# Shaping a Minibinder Against the Prp Protease

How can a small helical protein grip a surface where greasy side chains lie among polar groups? Covering the first helps, but burying the second costs them their water, and calls for hydrogen bonds in return. That was the problem posed by our target, the ribosomal processing cysteine protease Prp from Thermanaerovibrio.

The target sequence: MTRVTFFFKGGLIVGFEAVGHSGAAARGEDVVCAAVSTLLQALELGMIQVVGVKNPDFQVDPRKPLRRMVWGQLEGEGWRVLVETVRLSLKSLASSYPKYIVVSEVERNDLSF

The 63-residue starting binder: GRRERRRRIRFLSLVLTVLMFSGDYDDDDAPVIEAVLKKSFNNPDEVPDDLVERAARIVARAQ

In silico complex, binder last:
Amino acid sequence: MTRVTFFFKGGLIVGFEAVGHSGAAARGEDVVCAAVSTLLQALELGMIQVVGVKNPDFQVDPRKPLRRMVWGQLEGEGWRVLVETVRLSLKSLASSYPKYIVVSEVERNDLSF
Amino acid sequence: GRRERRRRIRFLSLVLTVLMFSGDYDDDDAPVIEAVLKKSFNNPDEVPDDLVERAARIVARAQ
Repeated sequence: MTRVTFFFKGGLIVGFEAVGHSGAAARGEDVVCAAVSTLLQALELGMIQVVGVKNPDFQVDPRKPLRRMVWGQLEGEGWRVLVETVRLSLKSLASSYPKYIVVSEVERNDLSF
Repeated sequence: GRRERRRRIRFLSLVLTVLMFSGDYDDDDAPVIEAVLKKSFNNPDEVPDDLVERAARIVARAQ
């Protein structure tokens, strides 16, 4: 199962982390991996190249696997539309494929910005 | 050109991310996957050409 966690601080999403393999070689596994990967990479690309976030805290470990990006607290509305669109899309995917993906939200007051 | 190179790196990164979450890759390739994915969206121009070609071979083997 892949766990996607959105990190909140002060009521705003400040990052995400995706951890774990989607599952065993069951039918539909590739579709879930493709969808999660596409949505997360769209979020990352949008933050860096459209919103213009400089030097986000970005981590990758293919062995866990782990993918994480923390952009911190941002101003304006454009980044919120991007994040909410991706978050809601991932929740919809998790509703359809509950054995392979779960989406969670966690308050992280310990994250520095 | 440079724009085409960045698009190629982003495509490879998408497939490598799928392989990462599926676990469908050779353990010996993990350092290449990590190195490419760490730079692909922030600093695609910093991905050396030899890593791009190694990533392309990993992707080709998965097809």

Every structure and outcome here was computed, and no affinity was measured. At the start, the binder's first helix lay along target C33 to Q41, while a loop and the second helix covered target V60 and P62. Each variant was made from, and compared with, the working design, the best so far.

## 1. Positions 21 and 34

We begin with F to R at position 21, in the first helix, and E to Y at 34, in the second. The variant ranked lower. Binder F21 had nestled among target T2, A18, P65 and R67, and E34 against target P62. The variant could not be placed reliably, though a positive charge near target R67 was a plausible liability.

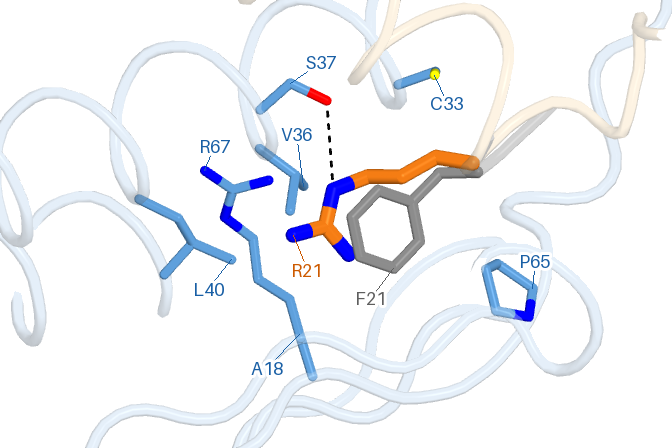
F to R at binder position 21 near target A18, P65 and R67, with the old side chain gray, the new one orange and target residues blue. Only one of the repeated predictions is pictured each time, with dashes for its possible hydrogen bonds; some don't hold up in repeat predictions, and the text doesn't count them.

## 2. Positions 23 and 34

With G to K at loop position 23 and E to K at 34, predicted binding was weaker. The glycine's backbone had hydrogen-bonded to target H21. No trustworthy structure emerged, so either lysine could have been responsible.

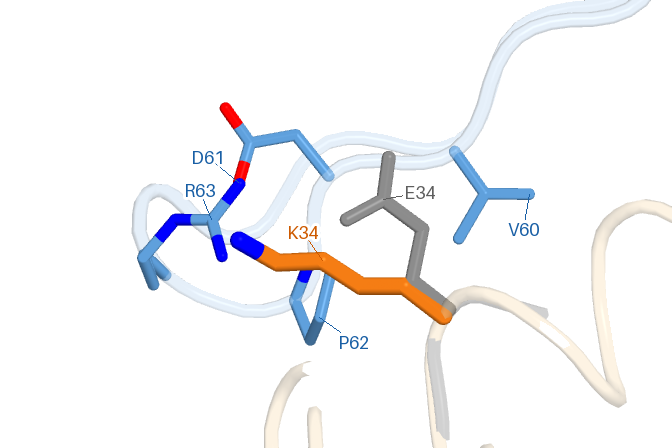
E to K at binder position 34, laid onto the earlier pose near target V60, P62 and R63.

## 3. Positions 17 and 21

T to S at position 17 and F to Y at 21, both in the first helix, ranked higher and were kept. The serine held threonine's hydrogen bond to target R67 but bonded to target S37 instead of Q41. The tyrosine preserved a ring in the pocket and added hydrogen bonds to the backbone of target A18 and R67. Either mutation could have helped.

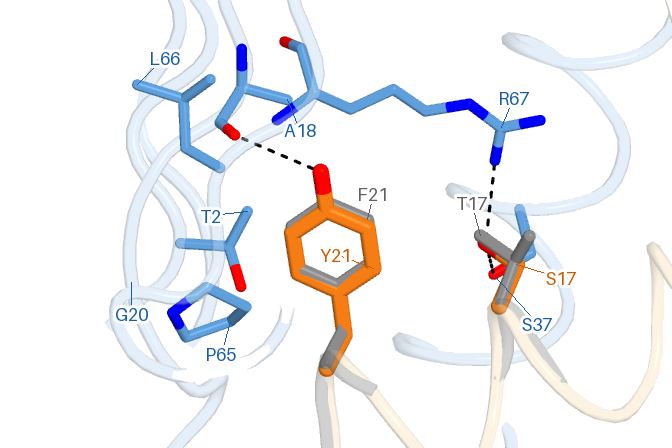
T to S at binder position 17 and F to Y at 21, near target A18, S37 and R67.

## 4. Positions 10 and 17

R to L at position 10, in the first helix, and S to F at 17 made predicted binding much weaker. Neither new side chain could reproduce the old hydrogen bonds, from binder R10 to target Q49 and from S17 to target S37 and R67. Crowding by the ring was possible, but the model gave no dependable arrangement to inspect.

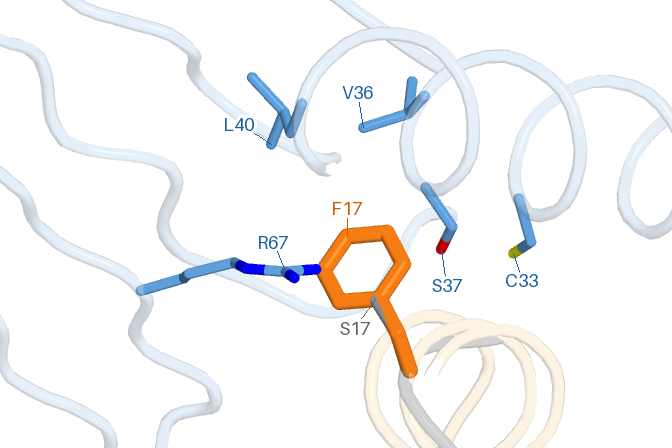
S to F at binder position 17, laid onto the earlier pose near target S37, L40 and R67.

## 5. Position 41

F to I at position 41, in the second helix, was expected to enhance affinity, and it entered the working design. The ring had touched target Q41 and F58. Isoleucine also reached target E44, L45 and I48, and its backbone bonded to Q49, while binder R10 lost its bond there. The branched shape apparently suited this largely hydrophobic patch.

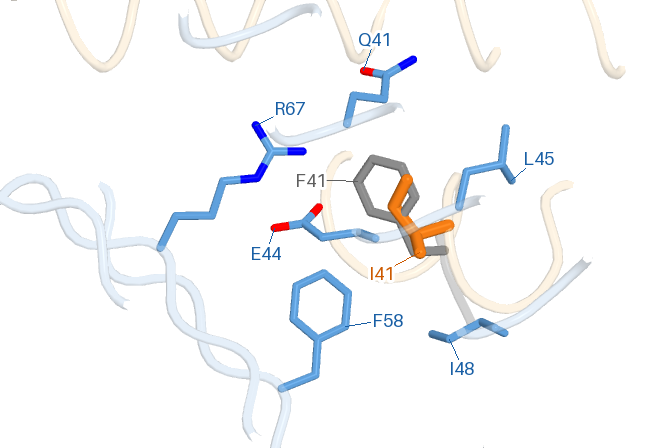
F to I at binder position 41, near target L45, I48 and F58.

## 6. Positions 21 and 63

Next came Y to K at position 21 and Q to T at 63, the binder's last residue. This ranked far lower, with no reliable structure. Binder Q63 had made no lasting contact, so suspicion fell on replacing the well-packed ring with a flexible, charged chain.

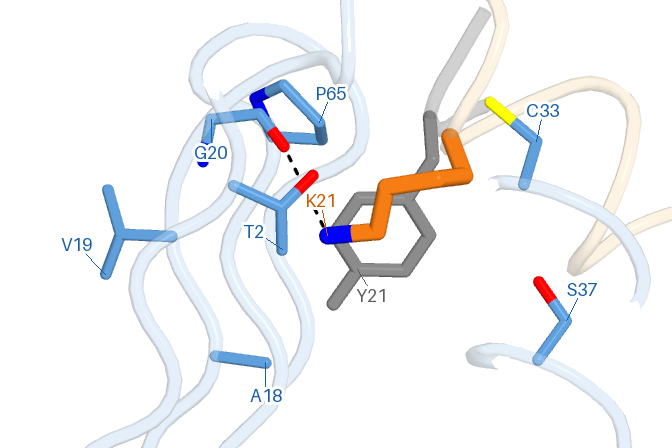
Y to K at binder position 21, near target T2, A18 and P65.

## 7. Positions 22 and 30

S to E at position 22, ending the first helix, and A to G at 30, in the second, left predicted binding about the same. Neither was kept. Where serine had only grazed the target, glutamate bonded to the backbone of target G28, E29 and D30, but approached D30's negative charge. Glycine gave up most of alanine's packing on target P62 and R63. Gains and losses may have cancelled.

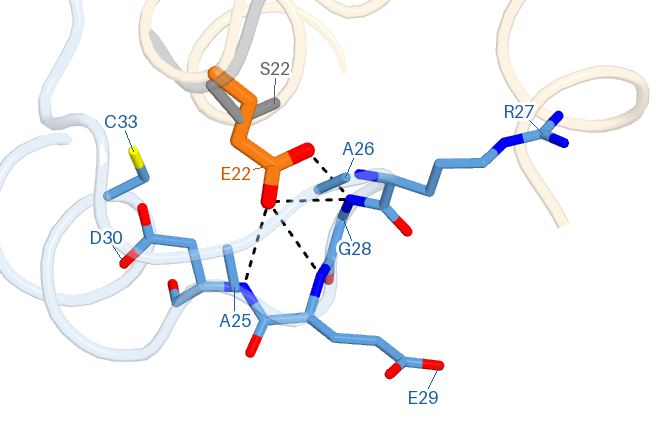
S to E at binder position 22, near target G28, E29 and D30.

## 8. Position 10

On its own, R to L at position 10 ranked higher and was carried forward. The arginine had by now been barely engaged. Leucine packed against target L45, a natural hydrophobic partner, and its backbone bonded to target Q41. This pointed to F17 as the trouble in variant 4, although position 41 had changed since.

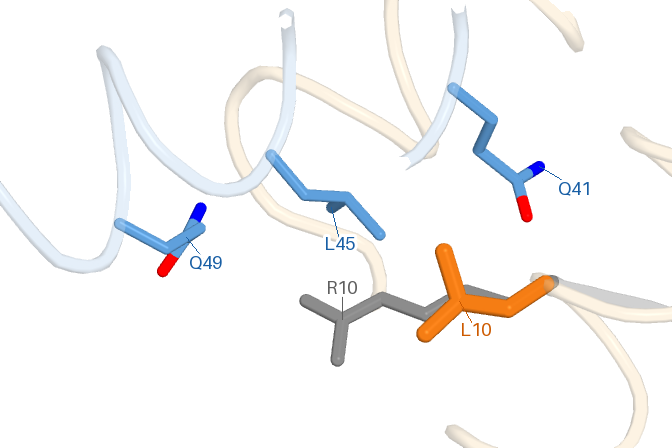
R to L at binder position 10, near target Q41, L45 and Q49.

## 9. Positions 13, 30 and 34

S to A at position 13, in the first helix, A to Y at 30 and E to N at 34 were together expected to reduce affinity. Position 13 still only brushed target Q41, and the tyrosine found no new partners. Asparagine lost glutamate's contact with target V60, and binder D27 lost a salt bridge to target R63. No single culprit could be identified.

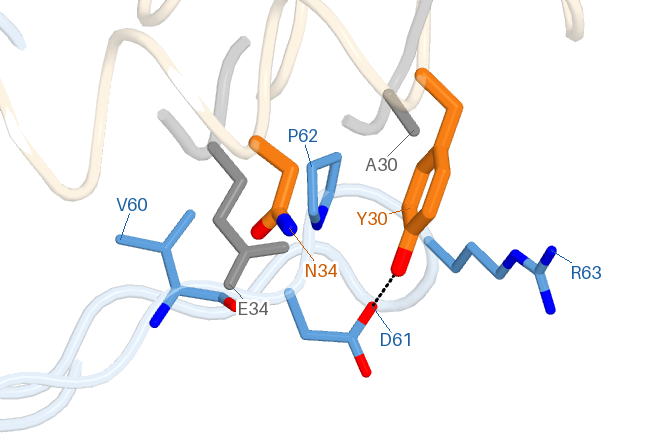
A to Y at binder position 30 and E to N at 34, near target V60, P62 and R63.

## 10. Position 20

Predicted binding became much weaker with M to L at position 20, in the first helix. Methionine had spanned target V60, P62 and P65, whereas leucine reached only the prolines. Binder Y21 also lost its bond to target A18, and binder D27 its salt bridge. Methionine's longer, unbranched chain probably fitted where leucine disturbed its neighbours.

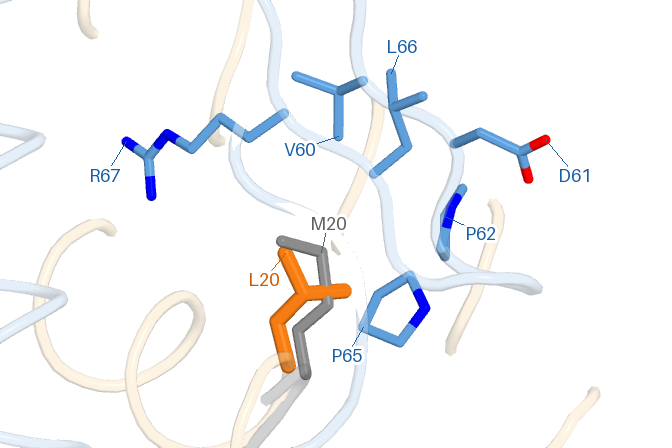
M to L at binder position 20, near target V60, P62 and P65.

## 11. Positions 21 and 25

Y to F at position 21 and Y to F at loop position 25 ranked higher, and both were adopted. Binder F21 gave up the hydroxyl's hydrogen bonds but added packing on target V36, L40 and R67. Binder F25 stayed on target P62 without bonding to its backbone. The rings seemed to matter more than the hydroxyls, though the two effects were not separated.

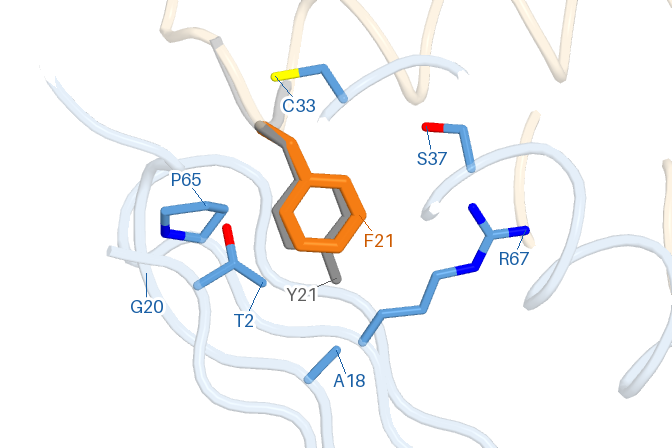
Y to F at binder position 21, near target A18, C33 and R67.

## 12. Positions 21 and 42

F to Y at position 21 with N to R at 42, in the second helix, ranked about level, so the working design stood. Tyrosine regained its bonds to the target backbone but lost packing on target C33, V36 and L40. Arginine, longer than the scarcely engaged asparagine, hydrogen-bonded to target N55. It looked like an even trade.

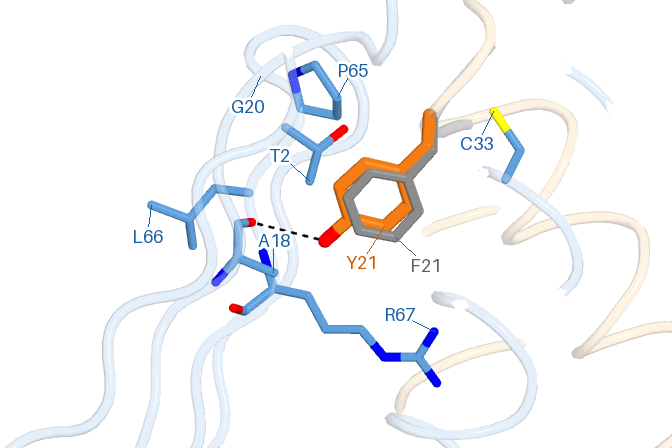
F to Y at binder position 21, near target A18, C33 and R67.

## 13. Positions 21 and 34

F to I at position 21 and E to D at 34 gave weaker predicted binding. Aspartate retained the contacts with target V60 and P62. Isoleucine touched target C33 and V36 but no longer T2, A18, L40, P65 or R67, suggesting that hydrophobicity without a ring's reach was insufficient.

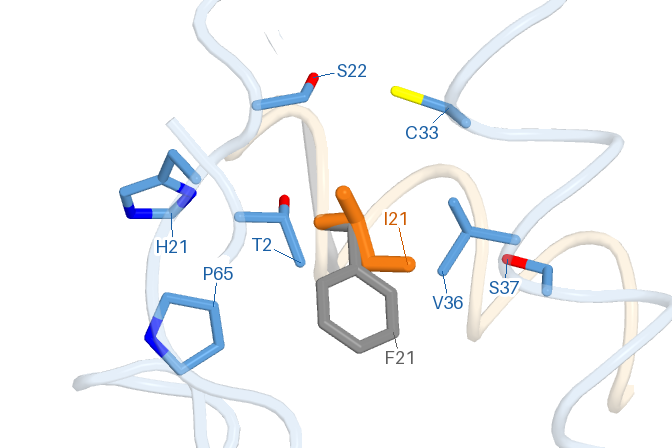
F to I at binder position 21, near target C33, V36 and P65.

## 14. Positions 25 and 34

A large reduction in affinity was expected from F to G at position 25 with E to D at 34. Glycine left target P62 without its aromatic partner, and aspartate now barely reached target V60 and P62. Removing the ring, and perhaps loosening the loop, was the likelier cause, but was not tested alone.

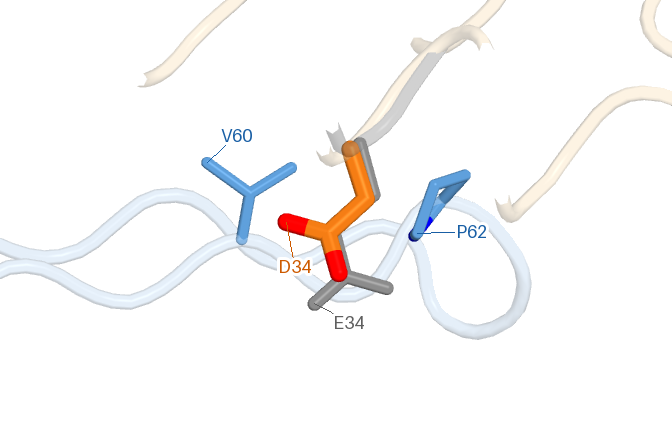
E to D at binder position 34, near target V60 and P62.

## 15. Position 37

L to G at position 37, in the second helix, ranked far lower. Leucine had packed on target V60 and R67. Without it the binder shifted, leaving glycine skimming target A34 to Q41, while binder L10 lost target L45 and binder S17 its bond to target R67. In this background, leucine apparently helped seat the binder.

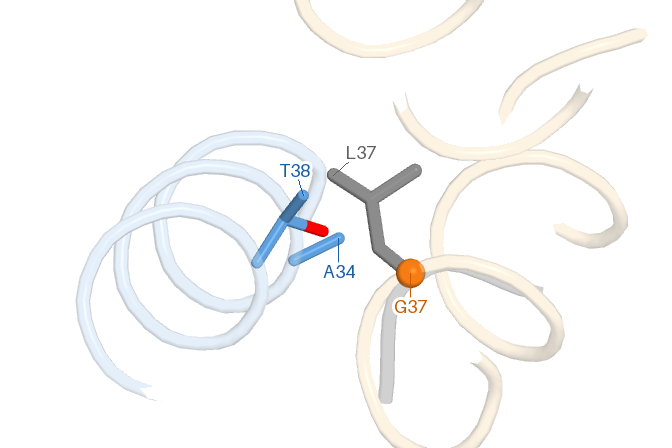
L to G at binder position 37, with the old binder laid onto the new pose near target A34 and T38.

## 16. Positions 21, 37 and 42

F to Y at position 21, L to G at 37 and N to R at 42 together gave stronger predicted binding, and all were kept. The glycine's backbone now bonded to target R67. Tyrosine bonded to the backbone of target A18 and R67, while arginine bonded to target N55 and the P56 backbone and packed on F58. Those anchors may have held the binder in place without leucine. Notice that variants 12 and 15, the two parts of this combination, had each brought no gain.

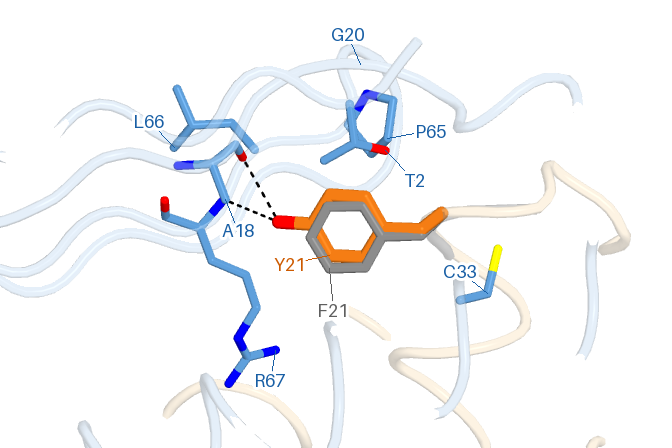
F to Y at binder position 21, near target A18, P65 and R67.

## What the predictions favor

Variant 16 was the best overall, ranking far above the start with a confidently modelled interface.

Its sequence: GRRERRRRILFLSLVLSVLMYSGDFDDDDAPVIEAVGKKSIRNPDEVPDDLVERAARIVARAQ

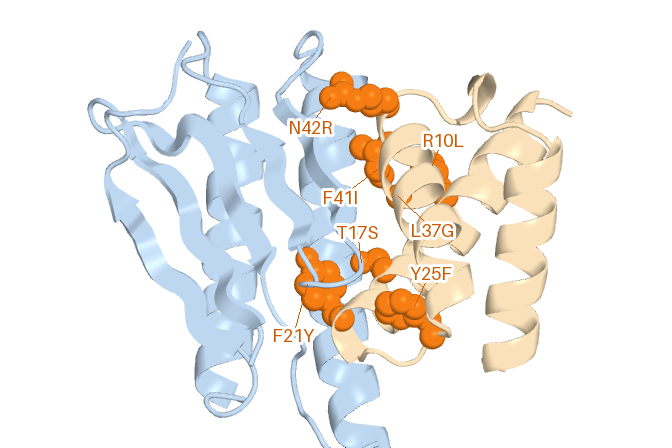
The final complex, with the target pale blue, the binder pale orange and side chains that differ from the start as orange spheres.

The predictions favor an aromatic ring, F or Y, at binder position 21, in the pocket of target T2, A18, P65 and R67. Beside it they favor methionine at 20, a small polar residue at 17 facing target S37, and a ring at 25 against target P62. Leucine at binder position 10 and isoleucine at 41 suit the patch around target L45.

They argue against leucine at 20 and, less directly, against charge or a short branched chain at 21, bulk at 17 and glycine at 25. Every variant that replaced binder E34 ranked lower, though each carried other mutations. Glycine at 37 was favored only alongside Y21 and R42, so otherwise this target appears to want leucine there.